# A helical minibinder against indole-3-glycerol-phosphate synthase

A leucine on a surface loop is the most distinctive residue of this site on indole-3-glycerol-phosphate synthase, a tryptophan biosynthesis enzyme, here from Campylobacterota. A tyrosine sits beside it, and nearby helices offer further aromatic and aliphatic side chains, bordered by charges.

Target sequence: MLIFGHPKIPAPSFYRVENKEQIVSTPPNSIVRFAFDFEILRYCQENGIQVAVEIANVKEAVYANALQASFLLCSLPLAKEVQKIAENYLFDAKVVAFIDERVIEKAIEAGIDGVFLTNQSRCD

The starting binder had 75 residues in four helices: MSLEEFLEEKPEKYAEVLEDYKAMKAAAERFAESGSEEDDKAFFKAFREYYRTLNSGPGREVLKAFKEKRQAAQA

The two are predicted to dock like this:
């Protein structure tokens, strides 16, 4: 299982952008992250830029994968649904759920490709 | 290895899956450019055809072989 957002686990950096013009400011080996947007997806595909797409539903998942996204980022409930589709349609994109680290066992049991840890309130 | 790279290793053997996969991808690219309802419907038609082909005899061989290749790559 892939793990993002853990301070002690090495992982590629996601650089979030709001539009395609901001991509010029990202490092050349970075993964560009954005909320599902056809213009940004099309631009990244045409330029060979690796992307992580924040998706809200299955329709966005299938389009993002067909447009060669590397990662599909979503809530755990949606990730469980999308993972089944990804397996049945042989997606190259990896399904990644935003979770609190305290519930990581639920993500492991769900059999999803990865997690992005969002435990910002952890004080220990 | 991507699915397309896997299919291209034996393009005659995997022709039906490769053709439908490329058609689906091209339809997604067309809709991304046009935004039209017609192209959206065309993508989902191509997506359903790709799914149907994956559930055919040849397609199930691709599913099995590619999943085995992905498992071996994790080792």

All structures were computed, and the effect of each sequence change was inferred from the predicted interface rather than measured. Each mutant was compared with the parent sequence, meaning the best design up to that point. Residues belong to the binder unless marked as the target's.

## Around the target's Y63 and Y89

The first mutant combined F31→T, F43→W and L63→H. F31 on helix 2 had rested against target F38 and Y63, F43 on helix 3 against target V62, Y63 and A66, and L63 on helix 4 against the loop leucine, target L90. Together the substitutions left predicted binding about the same, and none was kept.

T31 added a hydrogen bond to target Y63, and H63 added one to the backbone of target N88. W43 shifted from target A66 toward K59, while its neighbor F44 lost its hold on target K59 and Y63. The gains and losses may have cancelled.

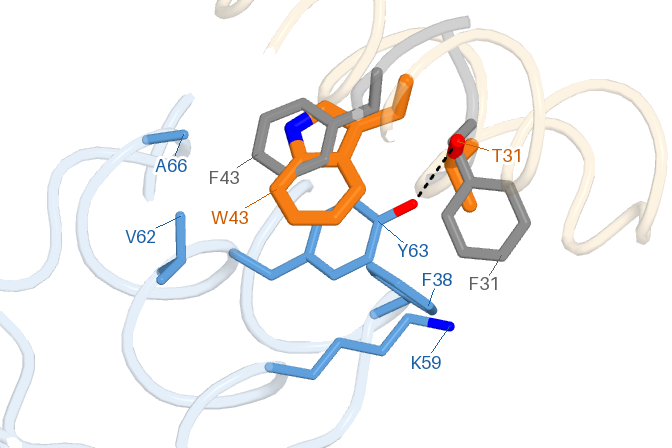
F43→W and F31→T, with old side chains in gray, new ones in orange, and target F38, K59, V62, Y63 and A66 in blue. Here and below, any dashes link polar atoms that lie close in one sampled model; the text follows the consensus of the predictions, so the two can differ.

Y50→I replaced a helix 3 tyrosine that lay against target Y89 and hydrogen-bonded to its backbone. In the prediction it appeared neutral, and Y50 stayed. Isoleucine preserved the packing without the hydrogen bond, while M24 reached target A66 and F47 reached target F91. Either the bond contributed little or the new packing compensated.

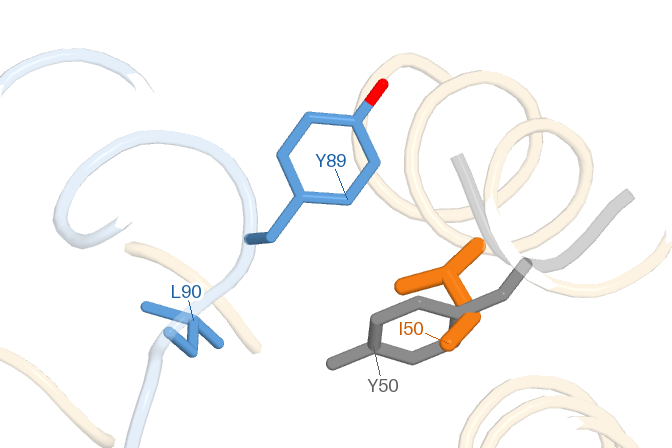
Y50→I beside target Y89 and L90.

One turn farther along, L54→P changed another residue in contact with target Y89. Set against the parent sequence, this mutant was a far weaker predicted binder and was dropped. It could not be placed reliably on the target. Proline lacks the amide hydrogen needed for helical hydrogen bonding, so it may have distorted helix 3 as well as removing the leucine's contact.

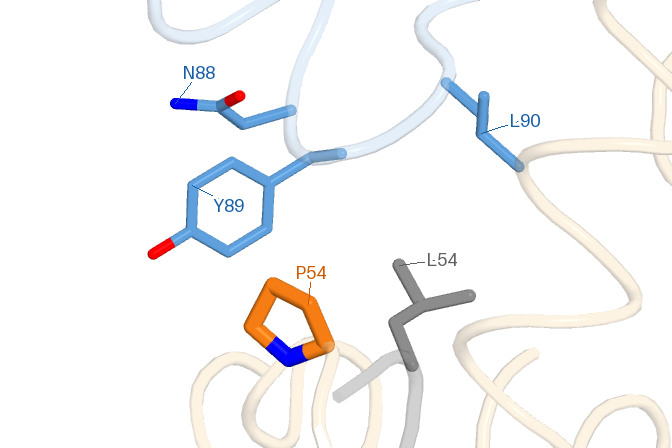
L54→P laid onto the parent sequence's pose, with target N88, Y89 and L90.

## The L90 loop and its surroundings

L63→A shortened the helix 4 side chain that leaned on target L90. In silico it raised affinity, and this mutant became the parent sequence. Alanine still touched target L90, and now L54 did too. Trimming the side chain probably let the loop settle closer to helix 3.

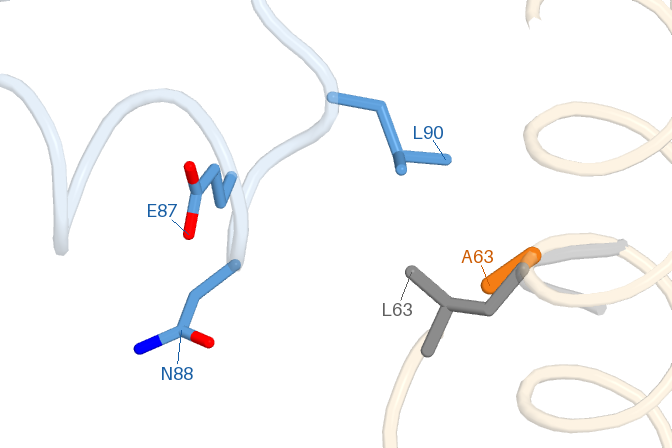
L63→A facing target E87, N88 and L90.

The next mutant carried L3→M, F43→G, L54→Q and R70→N. L3 on helix 1 had touched target L90 and made a backbone hydrogen bond to target D92. F43 had covered target V62, Y63 and A66, and L54 target Y89 and L90. R70 on helix 4 had bonded to the backbone of target F91 and formed a salt bridge with target D92.

The combination made predicted binding far weaker and was discarded. No dependable bound arrangement emerged. Losing a ring, a hydrophobic side chain and a charge together could explain this, though no single substitution can be blamed.

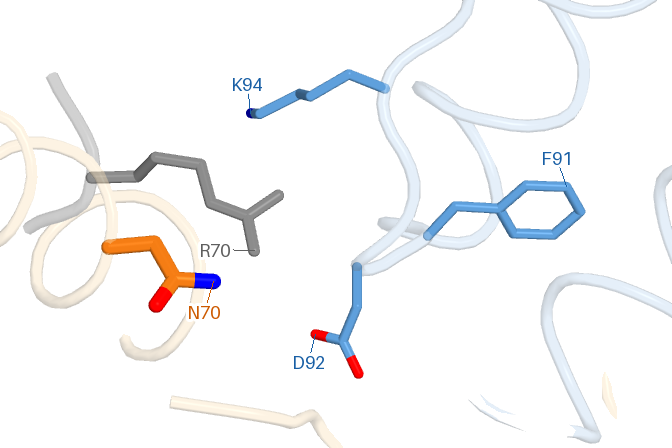
R70→N near target F91, D92 and K94.

M1→L, D40→G, F44→L and A63→R came together. M1 had grazed target D92, and A63 had touched target L90. On helix 3, D40 had paired with target K59 and hydrogen-bonded to target Y63, while F44 lay against both. As modelled, the set appeared to compromise binding severely, and it was not retained.

L1 still grazed target D92, and R63 met target L90 and bonded to the backbone of target N88. However, G40 made no lasting contact, L44 only skimmed target Y63, and L54 and K67 came away from target L90. A looser grip on both regions probably outweighed the new bond.

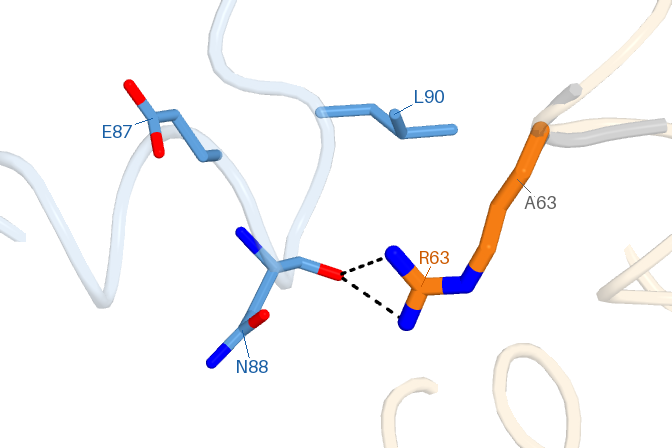
A63→R facing target E87, N88 and L90.

S2→T altered a residue near the N-terminus that only brushed target D92. The mutant was predicted to bind about as well as the parent sequence, which stayed in place. Threonine made fuller contact with the aspartate, but an extra methyl group beside a charged residue presumably offered little.

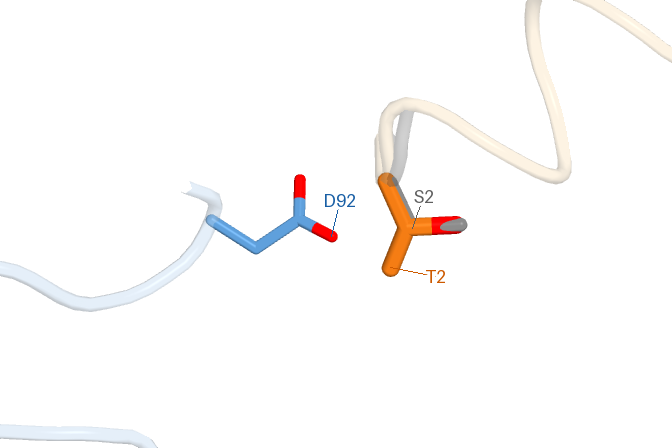
S2→T next to target D92.

Another mutant joined L3→F, E33→L, F47→V and R70→Y. L3 and R70 had held the target's loop from L90 to D92, E33 had rested on target R42, and F47 had bridged target V62 and Y89. Computed affinity fell sharply, and the substitutions were set aside. The complex was too uncertain for its contacts to be read. Tyrosine could not have replaced arginine's salt bridge, and valine has less reach than phenylalanine, so either might have contributed.

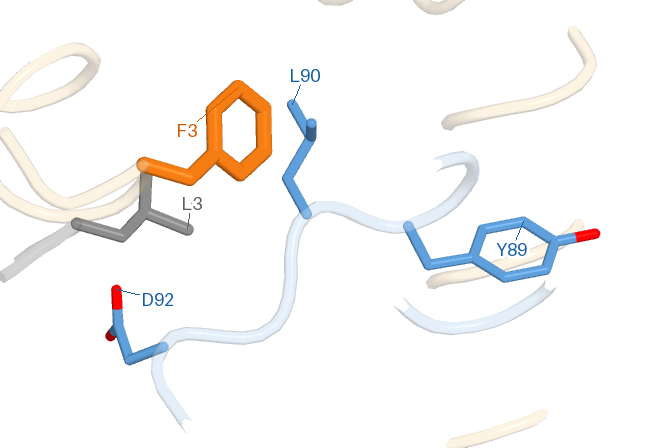
L3→F with target Y89, L90 and D92.

## The target's helical face and neighboring Y89

A28→S and A32→K on helix 2 were combined with Q74→R on helix 4. A28 had sat against target Y63 and L67, and A32 against target F38, R42 and L67, whereas Q74 had no persistent partner. These substitutions made predicted binding much weaker and were not carried forward. The binder's position was left unresolved. A plausible cause was the long, positive lysine in an alanine-sized space beside target R42, although it was never tried alone.

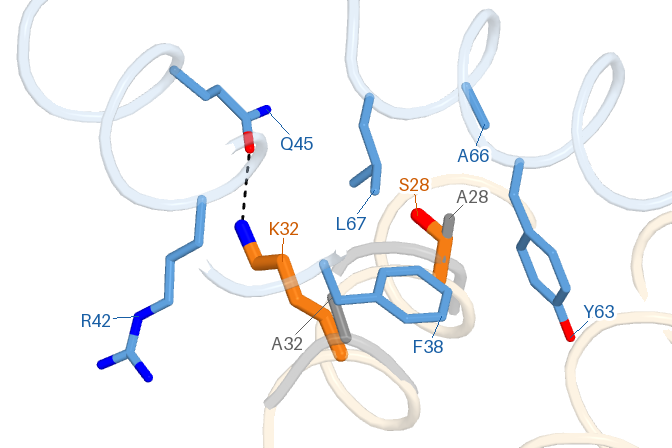
A32→K and A28→S opposite target F38, R42, Q45, Y63, A66 and L67.

F43→M exchanged the ring lying across target V62, Y63 and A66 for a flexible chain. The prediction pointed to weaker binding, so F43 remained. Methionine touched only target Y63, suggesting that a broad, flat side chain was needed to cover this patch.

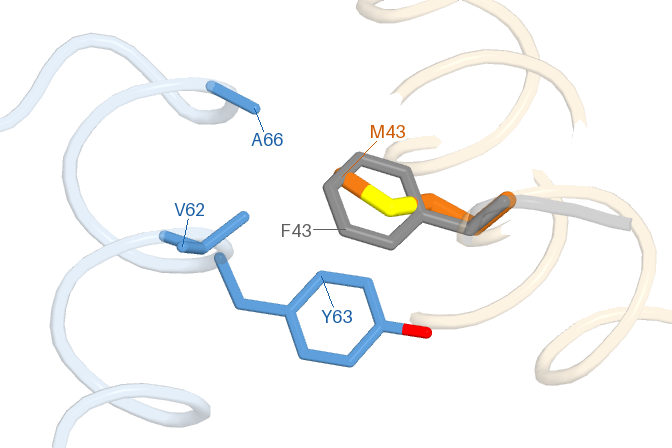
F43→M over target V62, Y63 and A66.

F43→Y added a hydroxyl to the same ring over the same patch. Against the parent sequence, this was a far weaker binder in the prediction, and it too was dropped. There was no trustworthy pose to inspect. Since the larger tryptophan had been tolerated alongside other substitutions, bulk alone seemed an unlikely cause. More probably, a polar group at the ring's tip had no room or no hydrogen-bonding partner.

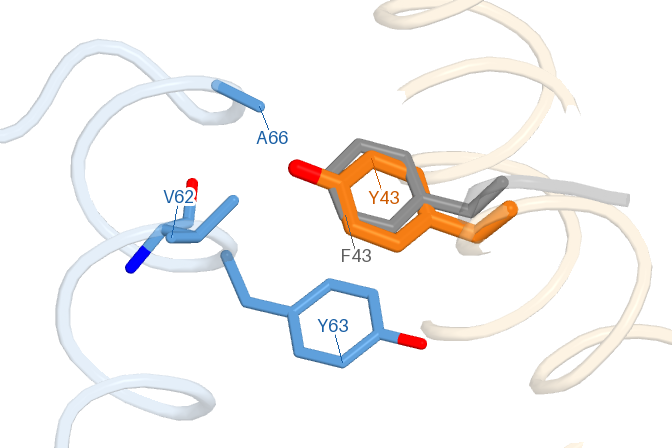
F43→Y over target V62, Y63 and A66.

Y21→H, D39→L and L54→F followed. Y21 and D39 had made only glancing contact with target D92 and Y63, respectively, while L54 nestled against target Y89 and L90. In silico the trio lowered affinity greatly, and the parent sequence stood. No convincing complex was obtained. Phenylalanine may have crowded the loop, but effects of the other substitutions on the binder's fold could not be excluded.

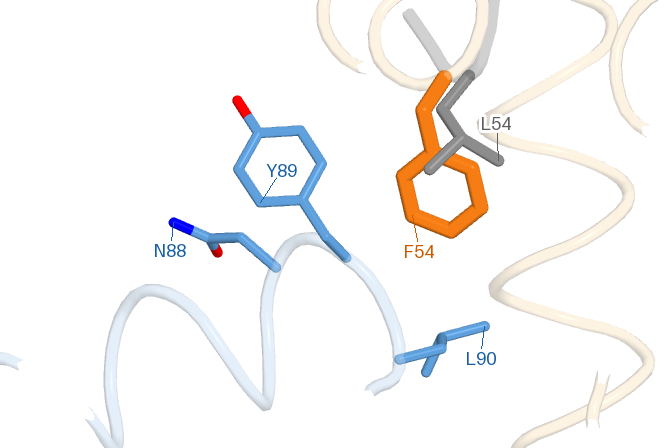
L54→F beside target N88, Y89 and L90.

## The aromatic patches and their polar rim

F31→H, Y51→F and F66→I changed rings that had met target F38 and Y63, target Y89, and target L90, respectively. They made essentially no difference to predicted binding and were not adopted. Each replacement kept its predecessor's partners, although L54 and K67 lost contact with target L90 and R70 lost its bond to target F91. The contacts did not explain why those losses cost so little.

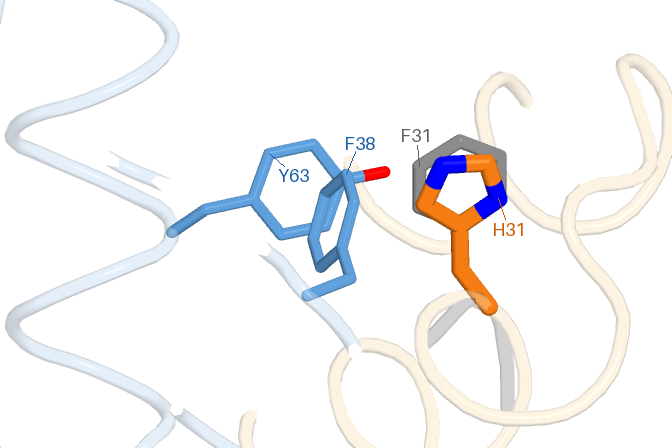
F31→H against target F38 and Y63.

K25→Q, E29→V and Y51→S were tried next. On helix 2, K25 had skirted target A66 and Q68, and E29 had touched and hydrogen-bonded to target Q45. On helix 3, Y51 had leaned on target Y89. As modelled, the set appeared to boost binding, and all three substitutions entered the parent sequence.

Q25 remained peripheral, V29 took over from E33 in packing against target R42, and S51 hydrogen-bonded to target Y89 while staying against it. Either new interaction could have helped, but their effects were not separated.

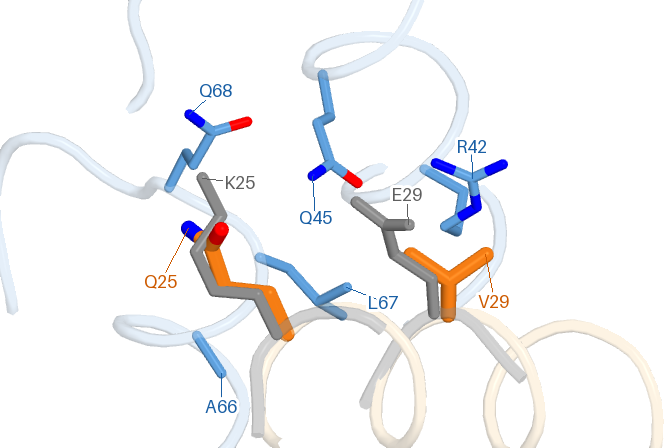
E29→V and K25→Q near target R42, Q45, A66, L67 and Q68.

A further mutant combined E9→Q, F31→L, F47→N and R70→K. E9 had no regular contact with the target. F31 had lain on target F38 and Y63, F47 on target V62 and Y89, and R70 had bonded to target F91 and D92. Relative to the parent sequence it was a weaker predicted binder, and it was discarded.

Q9 stayed uninvolved and L31 kept the ring's partners. N47 lost target V62, while K70 lost arginine's bonds but remained near the like charge of target K94. Positions 47 and 70 were therefore the likelier sources of the decline.

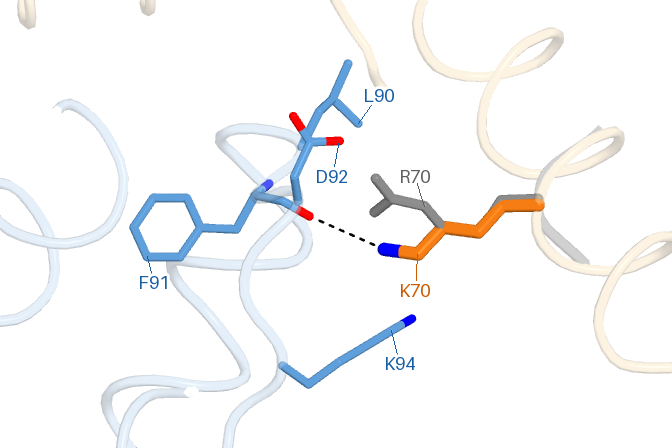
R70→K with target L90, F91, D92 and K94.

F31→L was then combined with F44→W, S51→V and K67→R. F31 had touched target F38 and Y63, and F44 target K59 and Y63. S51 had bonded to target Y89, while K67 had lain along target L90 and bonded to the backbone of target E87. Computed affinity rose, and all four substitutions were kept.

W44 extended its packing to target V62 and hydrogen-bonded to target Y63, and R67 added a bond to the backbone of target N88. L31 and V51 preserved their packing, although the serine's hydrogen bond disappeared, as did the salt bridge from D40 to target K59. The larger indole and the guanidinium's extra donors were plausible contributors, but neither was tested alone.

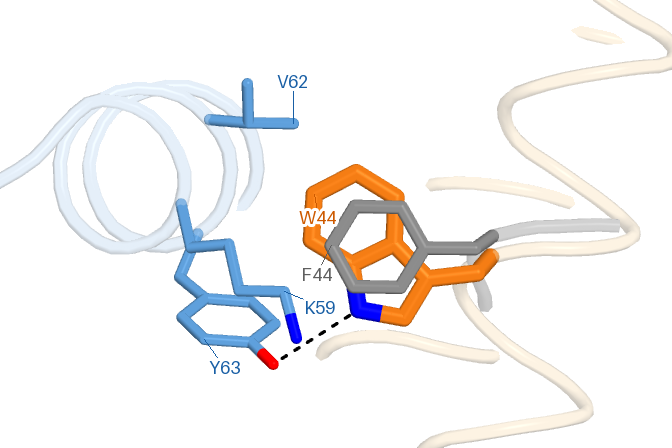
F44→W against target K59, V62 and Y63.

## The whole interface

That mutant was the best design overall, with a confidently modelled interface and far stronger predicted binding than the start. It carried K25→Q, E29→V, F31→L, F44→W, Y51→V, L63→A and K67→R.

Final sequence: MSLEEFLEEKPEKYAEVLEDYKAMQAAAVRLAESGSEEDDKAFWKAFREYVRTLNSGPGREVAKAFREKRQAAQA

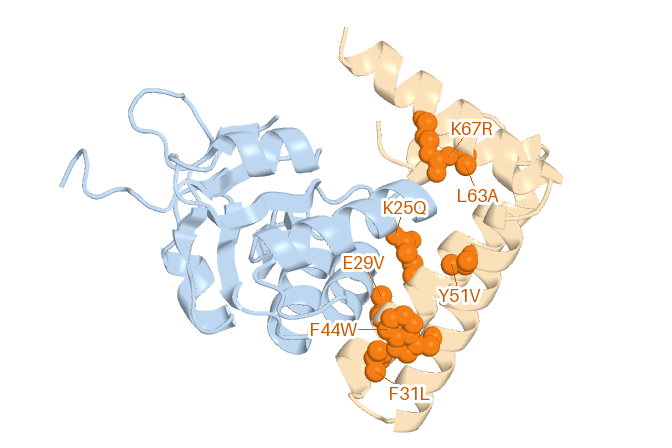
The final complex, with the target in pale blue, the binder in pale orange, and side chains that differ from the start as orange spheres.

On the target's helical face, the predictions favored broad hydrophobic coverage of V62, Y63 and A66. Phenylalanine at binder position 43 had the clearest support, since methionine did worse and tyrosine far worse. Evidence from combined substitutions, which is less direct, favored tryptophan at 44, phenylalanine at 47, aspartate at 40, valine at 29 and alanines at 28 and 32. Positions 31, 50 and 51 appeared more permissive.

Around target L90, the predictions favored a close-fitting nonpolar collar, with a small alanine at binder position 63 and leucines at 3 and 54. The best design secured it with arginines at 67 and 70, which reached the target's backbone and, from 70, target D92. The predictions argued against proline at 54 and, more tentatively, against a long positive side chain at 32, smaller replacements for the ring at 47, and giving up the arginine at 70.